The target was a TPM domain-containing protein from Burkholderiales.

Target sequence: MTVALSFGQRLGRALKHWLATASAGRKAFPDTTLAAIERAISDGEQLHRAELRLILEHSLGLREAFQGLSNRERARQLFAQYGVWDTEENCGVLIYINLAEHQVDIVADRHVGRRIPAQQWQAICRTMTQGYASDEYHASTLKAIDALNDLLRLHFPSNGPRPNQLPNQPIVL

Starting nanobody (VHH) binder: QLQLVESGGGLVQAGGSMRLSCAASRNVAGFIMGWHRQAPGKQRELVAKIFEKYAKYADSVKGRFTISRDNTKNTVYLQMNSLKVEDTAVYYCAAFDLDTGLEYWGQGTQVTVSS

Modelled complex:
Amino acid sequence: MTVALSFGQRLGRALKHWLATASAGRKAFPDTTLAAIERAISDGEQLHRAELRLILEHSLGLREAFQGLSNRERARQLFAQYGVWDTEENCGVLIYINLAEHQVDIVADRHVGRRIPAQQWQAICRTMTQGYASDEYHASTLKAIDALNDLLRLHFPSNGPRPNQLPNQPIVL
Amino acid sequence: QLQLVESGGGLVQAGGSMRLSCAASRNVAGFIMGWHRQAPGKQRELVAKIFEKYAKYADSVKGRFTISRDNTKNTVYLQMNSLKVEDTAVYYCAAFDLDTGLEYWGQGTQVTVSS
Repeated sequence: MTVALSFGQRLGRALKHWLATASAGRKAFPDTTLAAIERAISDGEQLHRAELRLILEHSLGLREAFQGLSNRERARQLFAQYGVWDTEENCGVLIYINLAEHQVDIVADRHVGRRIPAQQWQAICRTMTQGYASDEYHASTLKAIDALNDLLRLHFPSNGPRPNQLPNQPIVL
Repeated sequence: QLQLVESGGGLVQAGGSMRLSCAASRNVAGFIMGWHRQAPGKQRELVAKIFEKYAKYADSVKGRFTISRDNTKNTVYLQMNSLKVEDTAVYYCAAFDLDTGLEYWGQGTQVTVSS
């Protein structure tokens, strides 16, 4: 069931995204944090067979924000666009962060998604959204990635060296 | 619940063409959709998959098969050209819901390519 946003709610959402800036986003996620995220993803590749990708988006376009594009819908679009759904074992996992909304979604492909309950993904997302509410972007994101790597190691432990199928560098939009 | 019904299969001569359809019982816009096939005595294999506007194909069918979808009709298609005898198989439509982790399969449609 889709709840329609009122005109005022849509206008307010569009304004929030319009006022969000790349400068504020870069302050929240400086290059040192992005490098730490990349390292954490790369280290996890040695622990488990899943392929993690992180996408950070500062804000939606005004039209999409006004039209009510949900964080989940956007995450699915990016999951498709950046090929996270196209790994050899169907083992791609996308962490999508929308900074303007302080929202996080995790989208997992078939092999991973059928084995790990939604509540565990939600708990990991809450680590980040709670930290973001307190401006703890670096610590909360890395804590969440560590928890995700542990969860993935439990269910999909590494069987030895494997070619990396997805880039580990975060995408900043 | 989601039901998938394949149609369009049958007998075709090598070099011919055929289009399979997979009708979904409800909206599948957010699903990864795919066609798989199983030849006698072989394991089921992926033929093609589509998510959003992005499609991927098994190497054995690249350039000959095209997967497409029409979300307004809740239907996924597989256009099969330049058919070979080795394409003979039961073709299954599959849908994967990224939100629930549930996977759905159709009953399959037989494609037989004669020489």

All structures and outcomes described here were predicted by computation, and none was measured.

## Step 1: G30F/Y54W

G30F/Y54W ranked lower than the starting design, which remained the template. Binder Tyr54 in CDR2 had rested against target Ala80, Gln81 and Trp85, while Gly30 in CDR1 had only grazed target Arg76. Both mutations added bulk and may have crowded the interface, but the variant could not be placed reliably on the target.

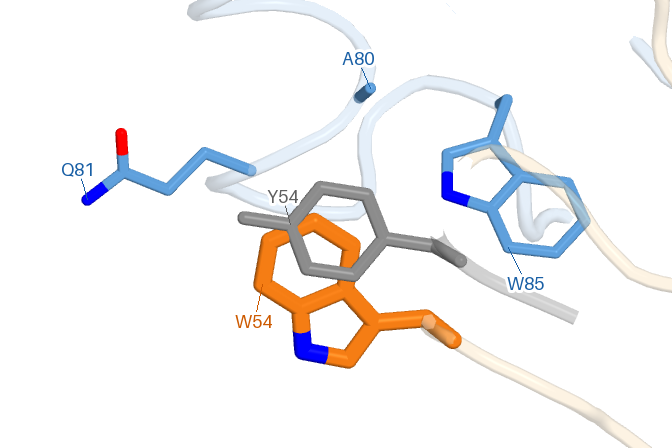
Y54W is shown with the old side chain in gray, the new one in orange, and target Ala80, Gln81 and Trp85 in blue. Each close-up shows one of several predicted models, with close polar atoms joined by dashes; the discussion ignores those that don't recur across predictions.

## Step 2: G30F/Y54F/F96Y

Predicted affinity was essentially unchanged by G30F/Y54F/F96Y, and the template was kept. Binder Phe30 lay against target Glu73 and Arg76, and Phe54 preserved the tyrosine's contacts without its hydroxyl. In CDR3, Tyr96 still met target Asp109 and Arg110 and added a hydrogen bond to the latter's backbone. Because G30F was tolerated here, Y54W was the likelier cause of the loss in step 1.

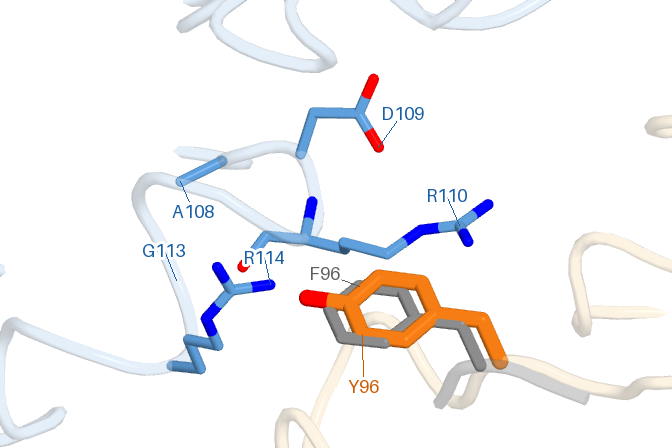
F96Y is shown beside target Ala108, Asp109, Arg110, Gly113 and Arg114.

## Step 3: E52D/K56Y/E103D

E52D/K56Y/E103D ranked far below the template and gave no dependable complex. Binder Lys56 had contacted target Trp85 and formed a salt bridge with Asp86 in the same loop, a pairing that neutral tyrosine could not supply. That loss plausibly mattered, although the binder's acidic side chains at 52, against target Ala80, and 103, near target Arg114, were also shortened.

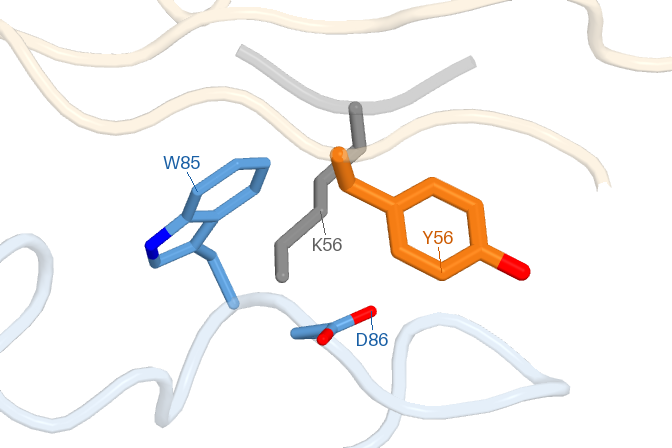
K56Y is shown with target Trp85 and Asp86.

## Step 4: K49R/D99L

With K49R/D99L, predicted affinity fell sharply. Binder Asp99 in CDR3 had formed salt bridges with Arg72 and Arg76 on a target helix, and binder Lys49 had lain against target Trp85 while pairing with Asp86. Leucine removed one charge, and arginine moved the other onto a larger group. Either could have been responsible, and the binding mode was unresolved.

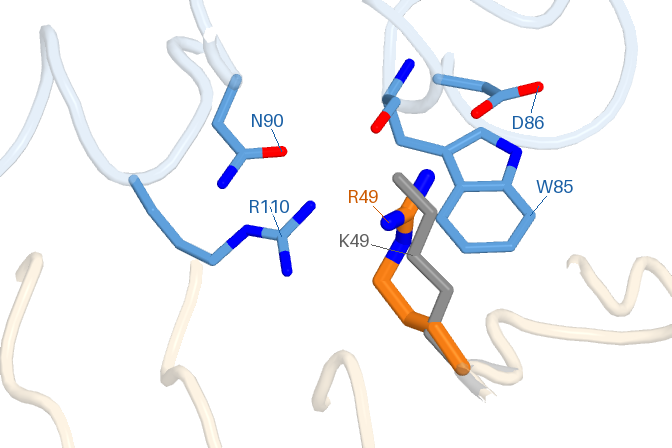
K49R, laid onto the earlier design's pose, is shown with target Trp85, Asp86, Asn90 and Arg110.

## Step 5: Y54A/L98V

The Y54A/L98V variant ranked lower than the template. Binder Ala54 still touched target Trp85 but no longer reached Ala80 or Gln81. Binder Val98 kept the backbone hydrogen bond to target Arg72 and the contact with Val107, while trading Phe79 for Arg76. Reduced packing on the helix probably outweighed two gains: a hydrogen bond from binder Lys49 to the target Trp85 backbone, and contact between binder Phe96 and target Gly113.

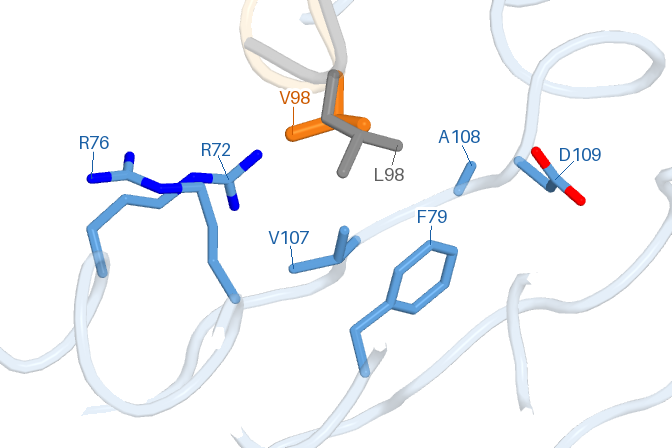
L98V is shown among target Arg72, Arg76, Phe79, Val107, Ala108 and Asp109.

## Step 6: E52L/A55I

E52L/A55I ranked higher and became the template. Binder Glu52 had contacted target Ala80, whereas Leu52 covered both Ala80 and Gln77, suggesting that a nonpolar side chain suited this face of the helix. Binder position 55 remained at the fringe of target Trp85. Elsewhere, binder Lys49 gained a hydrogen bond to that tryptophan's backbone, binder Lys56 lost its packing against it, and binder Leu98 reached target Arg76. Neither mutation was tested alone.

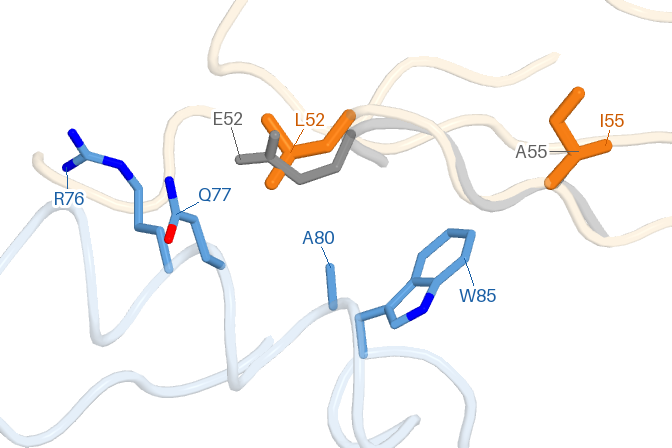
E52L/A55I is shown with target Arg76, Gln77, Ala80 and Trp85.

## Step 7: I50W/F51W

Predicted affinity fell far below the new template's with I50W/F51W. Binder Phe51 had nestled among target Arg76, Phe79, Ala80 and Trp85, while neighbouring Ile50 in CDR2 had made only marginal contact with Trp85. No reliable complex emerged. Two adjacent tryptophans may have overfilled the site or distorted CDR2.

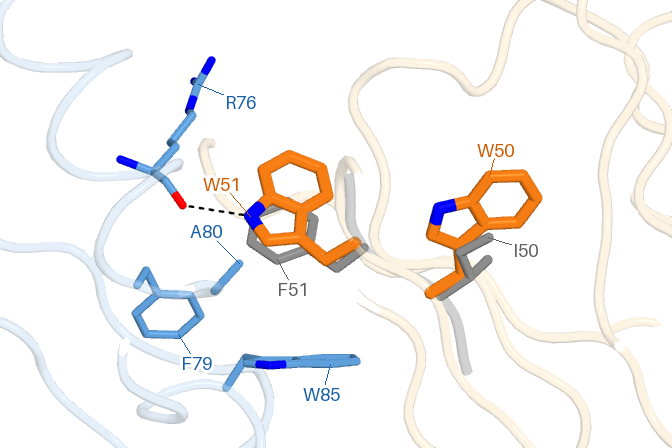
I50W/F51W is shown against target Arg76, Phe79, Ala80 and Trp85.

## Step 8: I32W/D99Q

I32W/D99Q ranked much lower, and its placement on the target was uncertain. Binder Ile32 in CDR1 had sat against target Trp85, where a large indole ring may not have fitted. Glutamine at binder position 99 could still form hydrogen bonds but lacked the charge that had paired with target Arg72 and Arg76. As in step 4, a large loss accompanied removal of this aspartate, though a second mutation again clouded the cause.

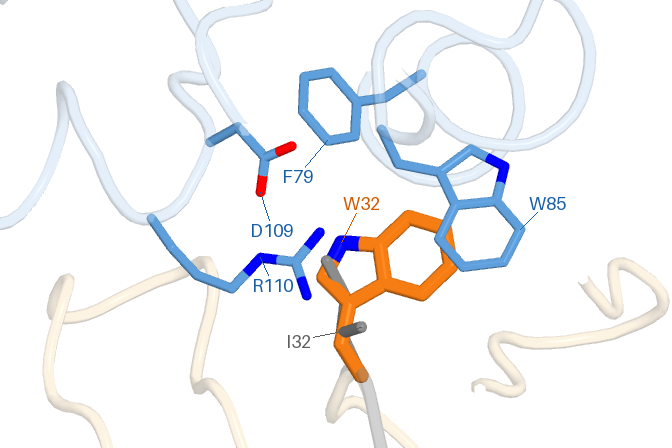
I32W, superimposed on the earlier design's pose, is shown with target Phe79, Trp85, Asp109 and Arg110.

## Step 9: F51G/L52D/F96H

After F51G/L52D/F96H, predicted affinity fell steeply. In the binder, Gly51 removed the ring lying between the target helix and Trp85, Asp52 put a charge where leucine had met target Gln77 and Ala80, and His96 offered a smaller, more polar ring to target Asp109 and Arg110. The combined loss of nonpolar surface was a likely cause, but there was no trustworthy structure to confirm it.

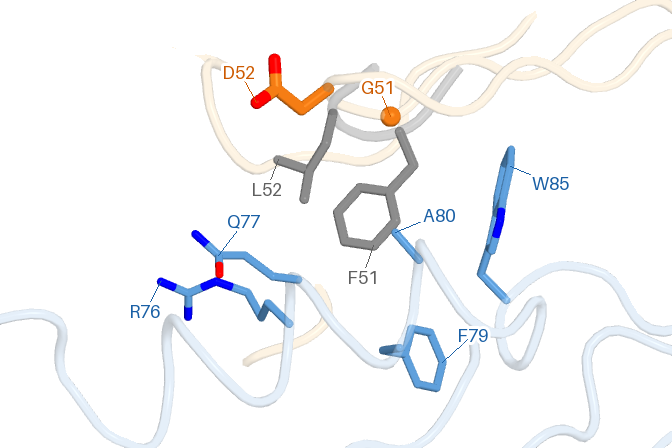
F51G/L52D, laid onto the earlier design's pose, is shown with target Arg76, Gln77, Phe79, Ala80 and Trp85.

## Step 10: F51L/L98P

With F51L/L98P, predicted affinity rose, and both mutations were carried forward. Binder Leu51 contacted target Arg76, Phe79, Ala80 and Trp85 just as phenylalanine had, so an aromatic ring appeared unnecessary. Binder Pro98 retained the backbone hydrogen bond to target Arg72 but gave up packing against Arg76, Phe79 and Val107. The contacts did not explain the gain. Proline may have stiffened CDR3 in a useful shape, or leucine may have fitted position 51 more comfortably.

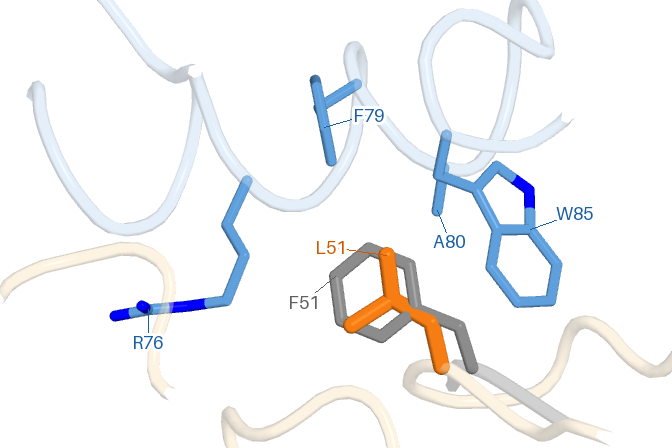
F51L is shown among target Arg76, Phe79, Ala80 and Trp85.

## Step 11: F96T/E103S

F96T/E103S ranked far lower and lacked a well-defined binding mode. In the template's CDR3, Phe96 had lain across target Asp109 and Arg110, and Glu103 had formed a salt bridge with target Arg114. The small polar replacements removed both the ring and the charge, which probably left this side of the site poorly supported.

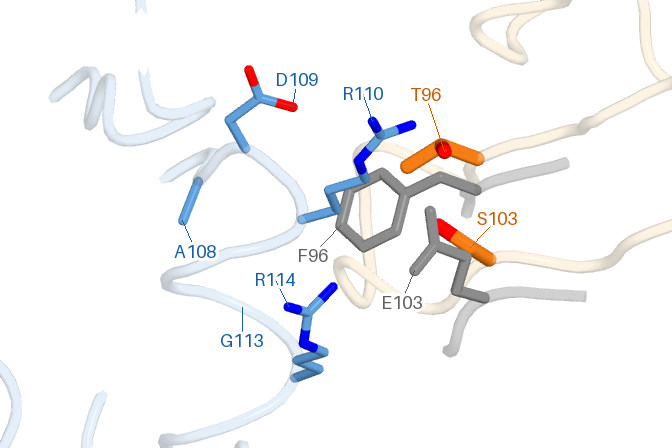
F96T/E103S is shown with target Ala108, Asp109, Arg110, Gly113 and Arg114.

## Step 12: K49E/F96S

K49E/F96S brought a large fall in predicted affinity. With its charge reversed, binder residue 49 paired with target Arg110 instead of Asp86, and it still touched Trp85 but lost the backbone hydrogen bond. Binder Ser96 reached target Arg110 but not Asp109. Binder Lys56 also stopped packing against target Asp86, and binder Pro98 lost its hydrogen bond to target Arg72. The new salt bridge apparently could not offset these widespread losses.

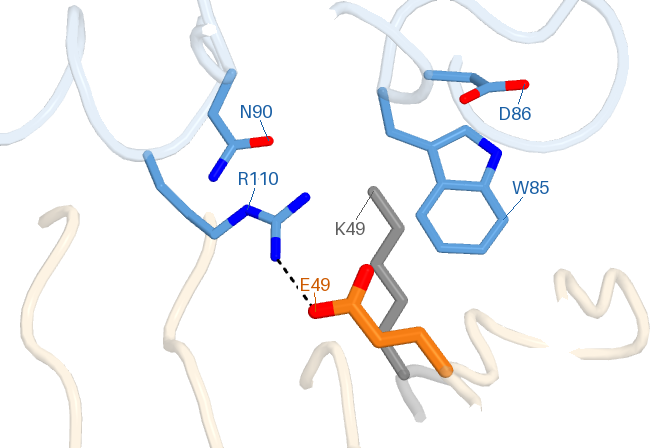
K49E is shown beside target Trp85, Asp86, Asn90 and Arg110.

## Step 13: I32D/F96D

The I32D/F96D variant ranked far below the template, with no credible bound arrangement. Binder Ile32 had contacted target Trp85 and Arg110, and binder Phe96 had contacted target Asp109 and Arg110. Despite the nearby arginine, burying two carboxylates in place of hydrophobic side chains was probably costly, and target Asp109 may have repelled them.

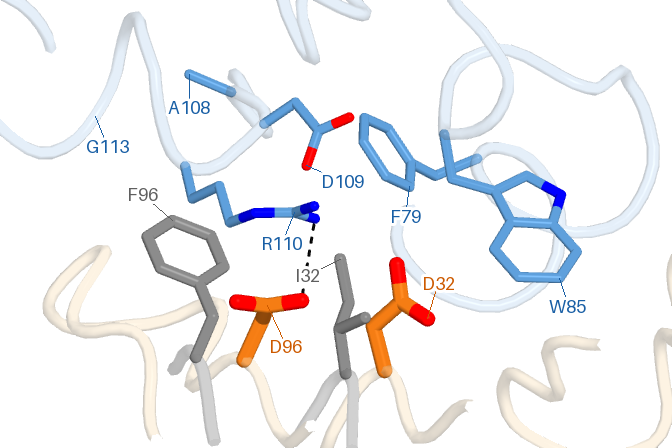
I32D/F96D is shown with target Phe79, Trp85, Ala108, Asp109, Arg110 and Gly113.

## Step 14: L51K/G101Q

For L51K/G101Q, predicted affinity fell sharply, and the complex could not be modelled with confidence. Lysine introduced a positive charge where binder Leu51 had met the nonpolar target residues Phe79, Ala80 and Trp85 and the positively charged Arg76, a probable mismatch. Binder Gly101 had only skimmed target Gly113 and Arg114, but a side chain there may also have strained CDR3.

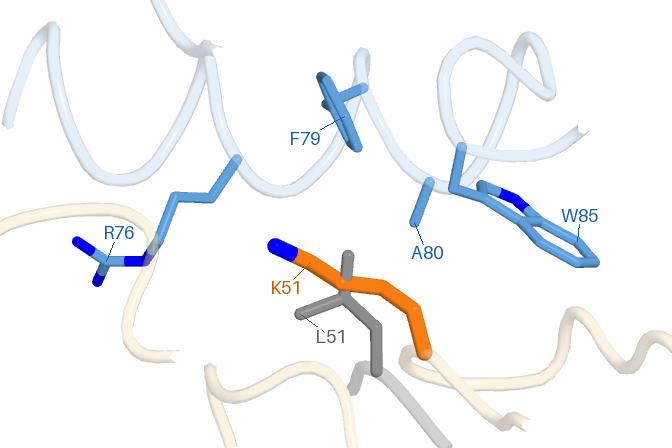
L51K is shown against target Arg76, Phe79, Ala80 and Trp85.

## Step 15: I55T/F96Y/T100R

I55T/F96Y/T100R ranked higher and was adopted as the template. Binder Tyr96 preserved the packing against target Asp109 and Arg110 and added a hydrogen bond to the Ala108 backbone. Binder Thr55 stayed peripheral to target Trp85, and binder position 100 had no persistent contact before or after. Around target Arg110, binder Glu103 gained a salt bridge, the like charge of binder Lys49 was no longer close, and binder Ile32 lost contact. The tyrosine was a plausible contributor, but it was never isolated and had brought no net gain in step 2.

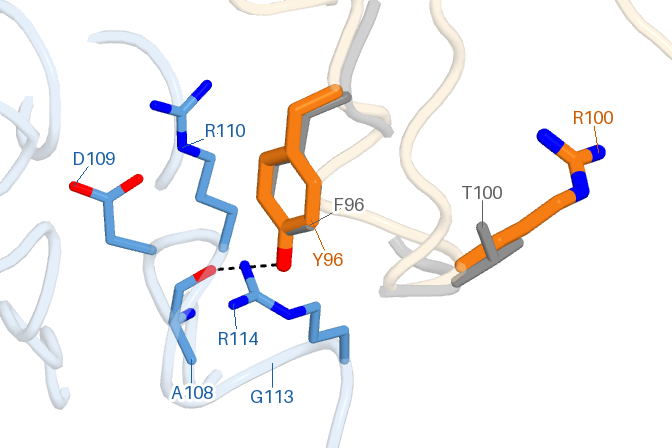
F96Y/T100R is shown with target Ala108, Asp109, Arg110, Gly113 and Arg114.

## Step 16: G30D/L51A/E103D

G30D/L51A/E103D ranked much lower than this template. Binder Ala51 still touched target Ala80 and Trp85 but fell short of Phe79, and binder Asp99 lost its packing against target Arg72. Other changes looked benign: binder Asp30 paired with target Arg76, and binder Asp103 kept the salt bridges to target Arg110 and Arg114. Binder Leu52 also regained target Ala80, and binder Tyr96 hydrogen-bonded to the target Arg110 backbone. An underfilled site at position 51 seemed the likeliest explanation.

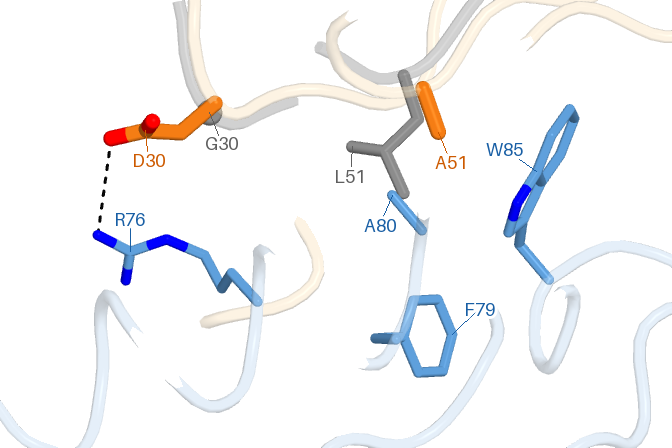
G30D/L51A is shown beside target Arg76, Phe79, Ala80 and Trp85.

## Step 17: Y54L/Y96S

With Y54L/Y96S, predicted affinity fell steeply, leaving no dependable pose. Binder Tyr54 had spanned target Ala80, Gln81 and Trp85, while binder Tyr96 had covered target Asp109 and Arg110 and bonded to the Ala108 backbone. Serine retained a hydroxyl but was probably too short to substitute, and leucine lacked the flat ring at position 54.

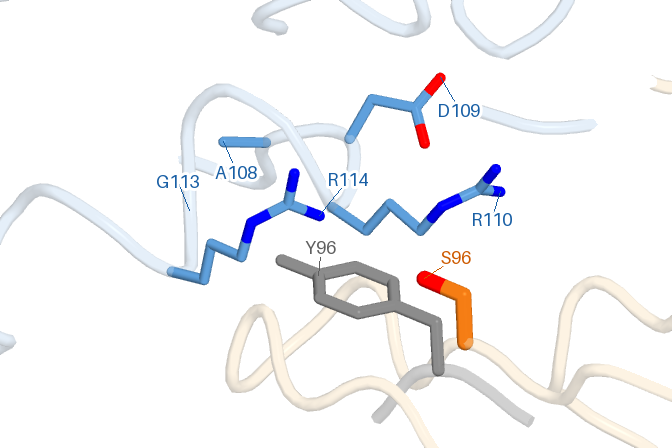
Y96S is shown with target Ala108, Asp109, Arg110, Gly113 and Arg114.

## Step 18: K49R/G101A

K49R/G101A ranked far lower. Binder Arg49 stayed against target Trp85 but lost the hydrogen bond to its backbone and the salt bridge with Asp86. It instead engaged target Asn90 and Asp109, close to the like charge of Arg110, and binder Tyr96 lost its bond to target Ala108. Binder Ala101, like glycine, only brushed target Gly113 and Arg114. The contacts pointed to the arginine, consistent with step 4, although a need for glycine at 101 would also fit step 14.

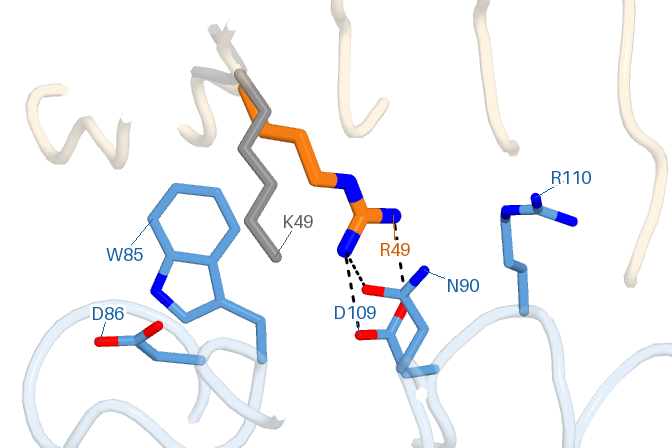
K49R is shown among target Trp85, Asp86, Asn90, Asp109 and Arg110.

## Final design and target preferences

The step 15 design was the best overall and ranked far higher than the start, from which it differed by F51L/E52L/A55T/F96Y/L98P/T100R. Its interface was predicted with confidence.

Final binder sequence: QLQLVESGGGLVQAGGSMRLSCAASRNVAGFIMGWHRQAPGKQRELVAKILLKYTKYADSVKGRFTISRDNTKNTVYLQMNSLKVEDTAVYYCAAYDPDRGLEYWGQGTQVTVSS

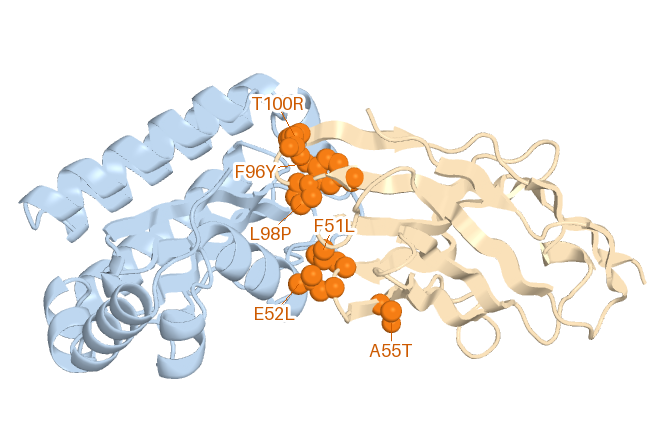
The whole final complex is shown with the target in pale blue, the binder in pale orange and the side chains that differ from the start as orange spheres.

Around target Phe79, Ala80 and Trp85, the predictions favored hydrophobic binder side chains of matched size: isoleucine at 32, leucine or phenylalanine at 51, and tyrosine or phenylalanine at 54, with leucine at 52 beside target Gln77. They favored lysines at binder positions 49 and 56 to pair with target Asp86. In CDR3, they favored tyrosine or phenylalanine at 96 against target Asp109 and Arg110, aspartate at 99 for target Arg72 and Arg76, and glutamate at 103 for target Arg110 and Arg114. Hydrogen bonds from the binder Pro98 backbone to target Arg72, and from framework His36 to target Arg110, completed the interface.

The predictions disfavored binders with tryptophan at 32, 50, 51 or 54, very small or charged residues at 51, small or acidic residues at 96, or replacements for Lys49, Lys56, Asp99 or Gly101. Because mutations were always combined, these preferences remained inferences. Across the series, new salt bridges did not rescue variants that had lost established packing or charge pairs.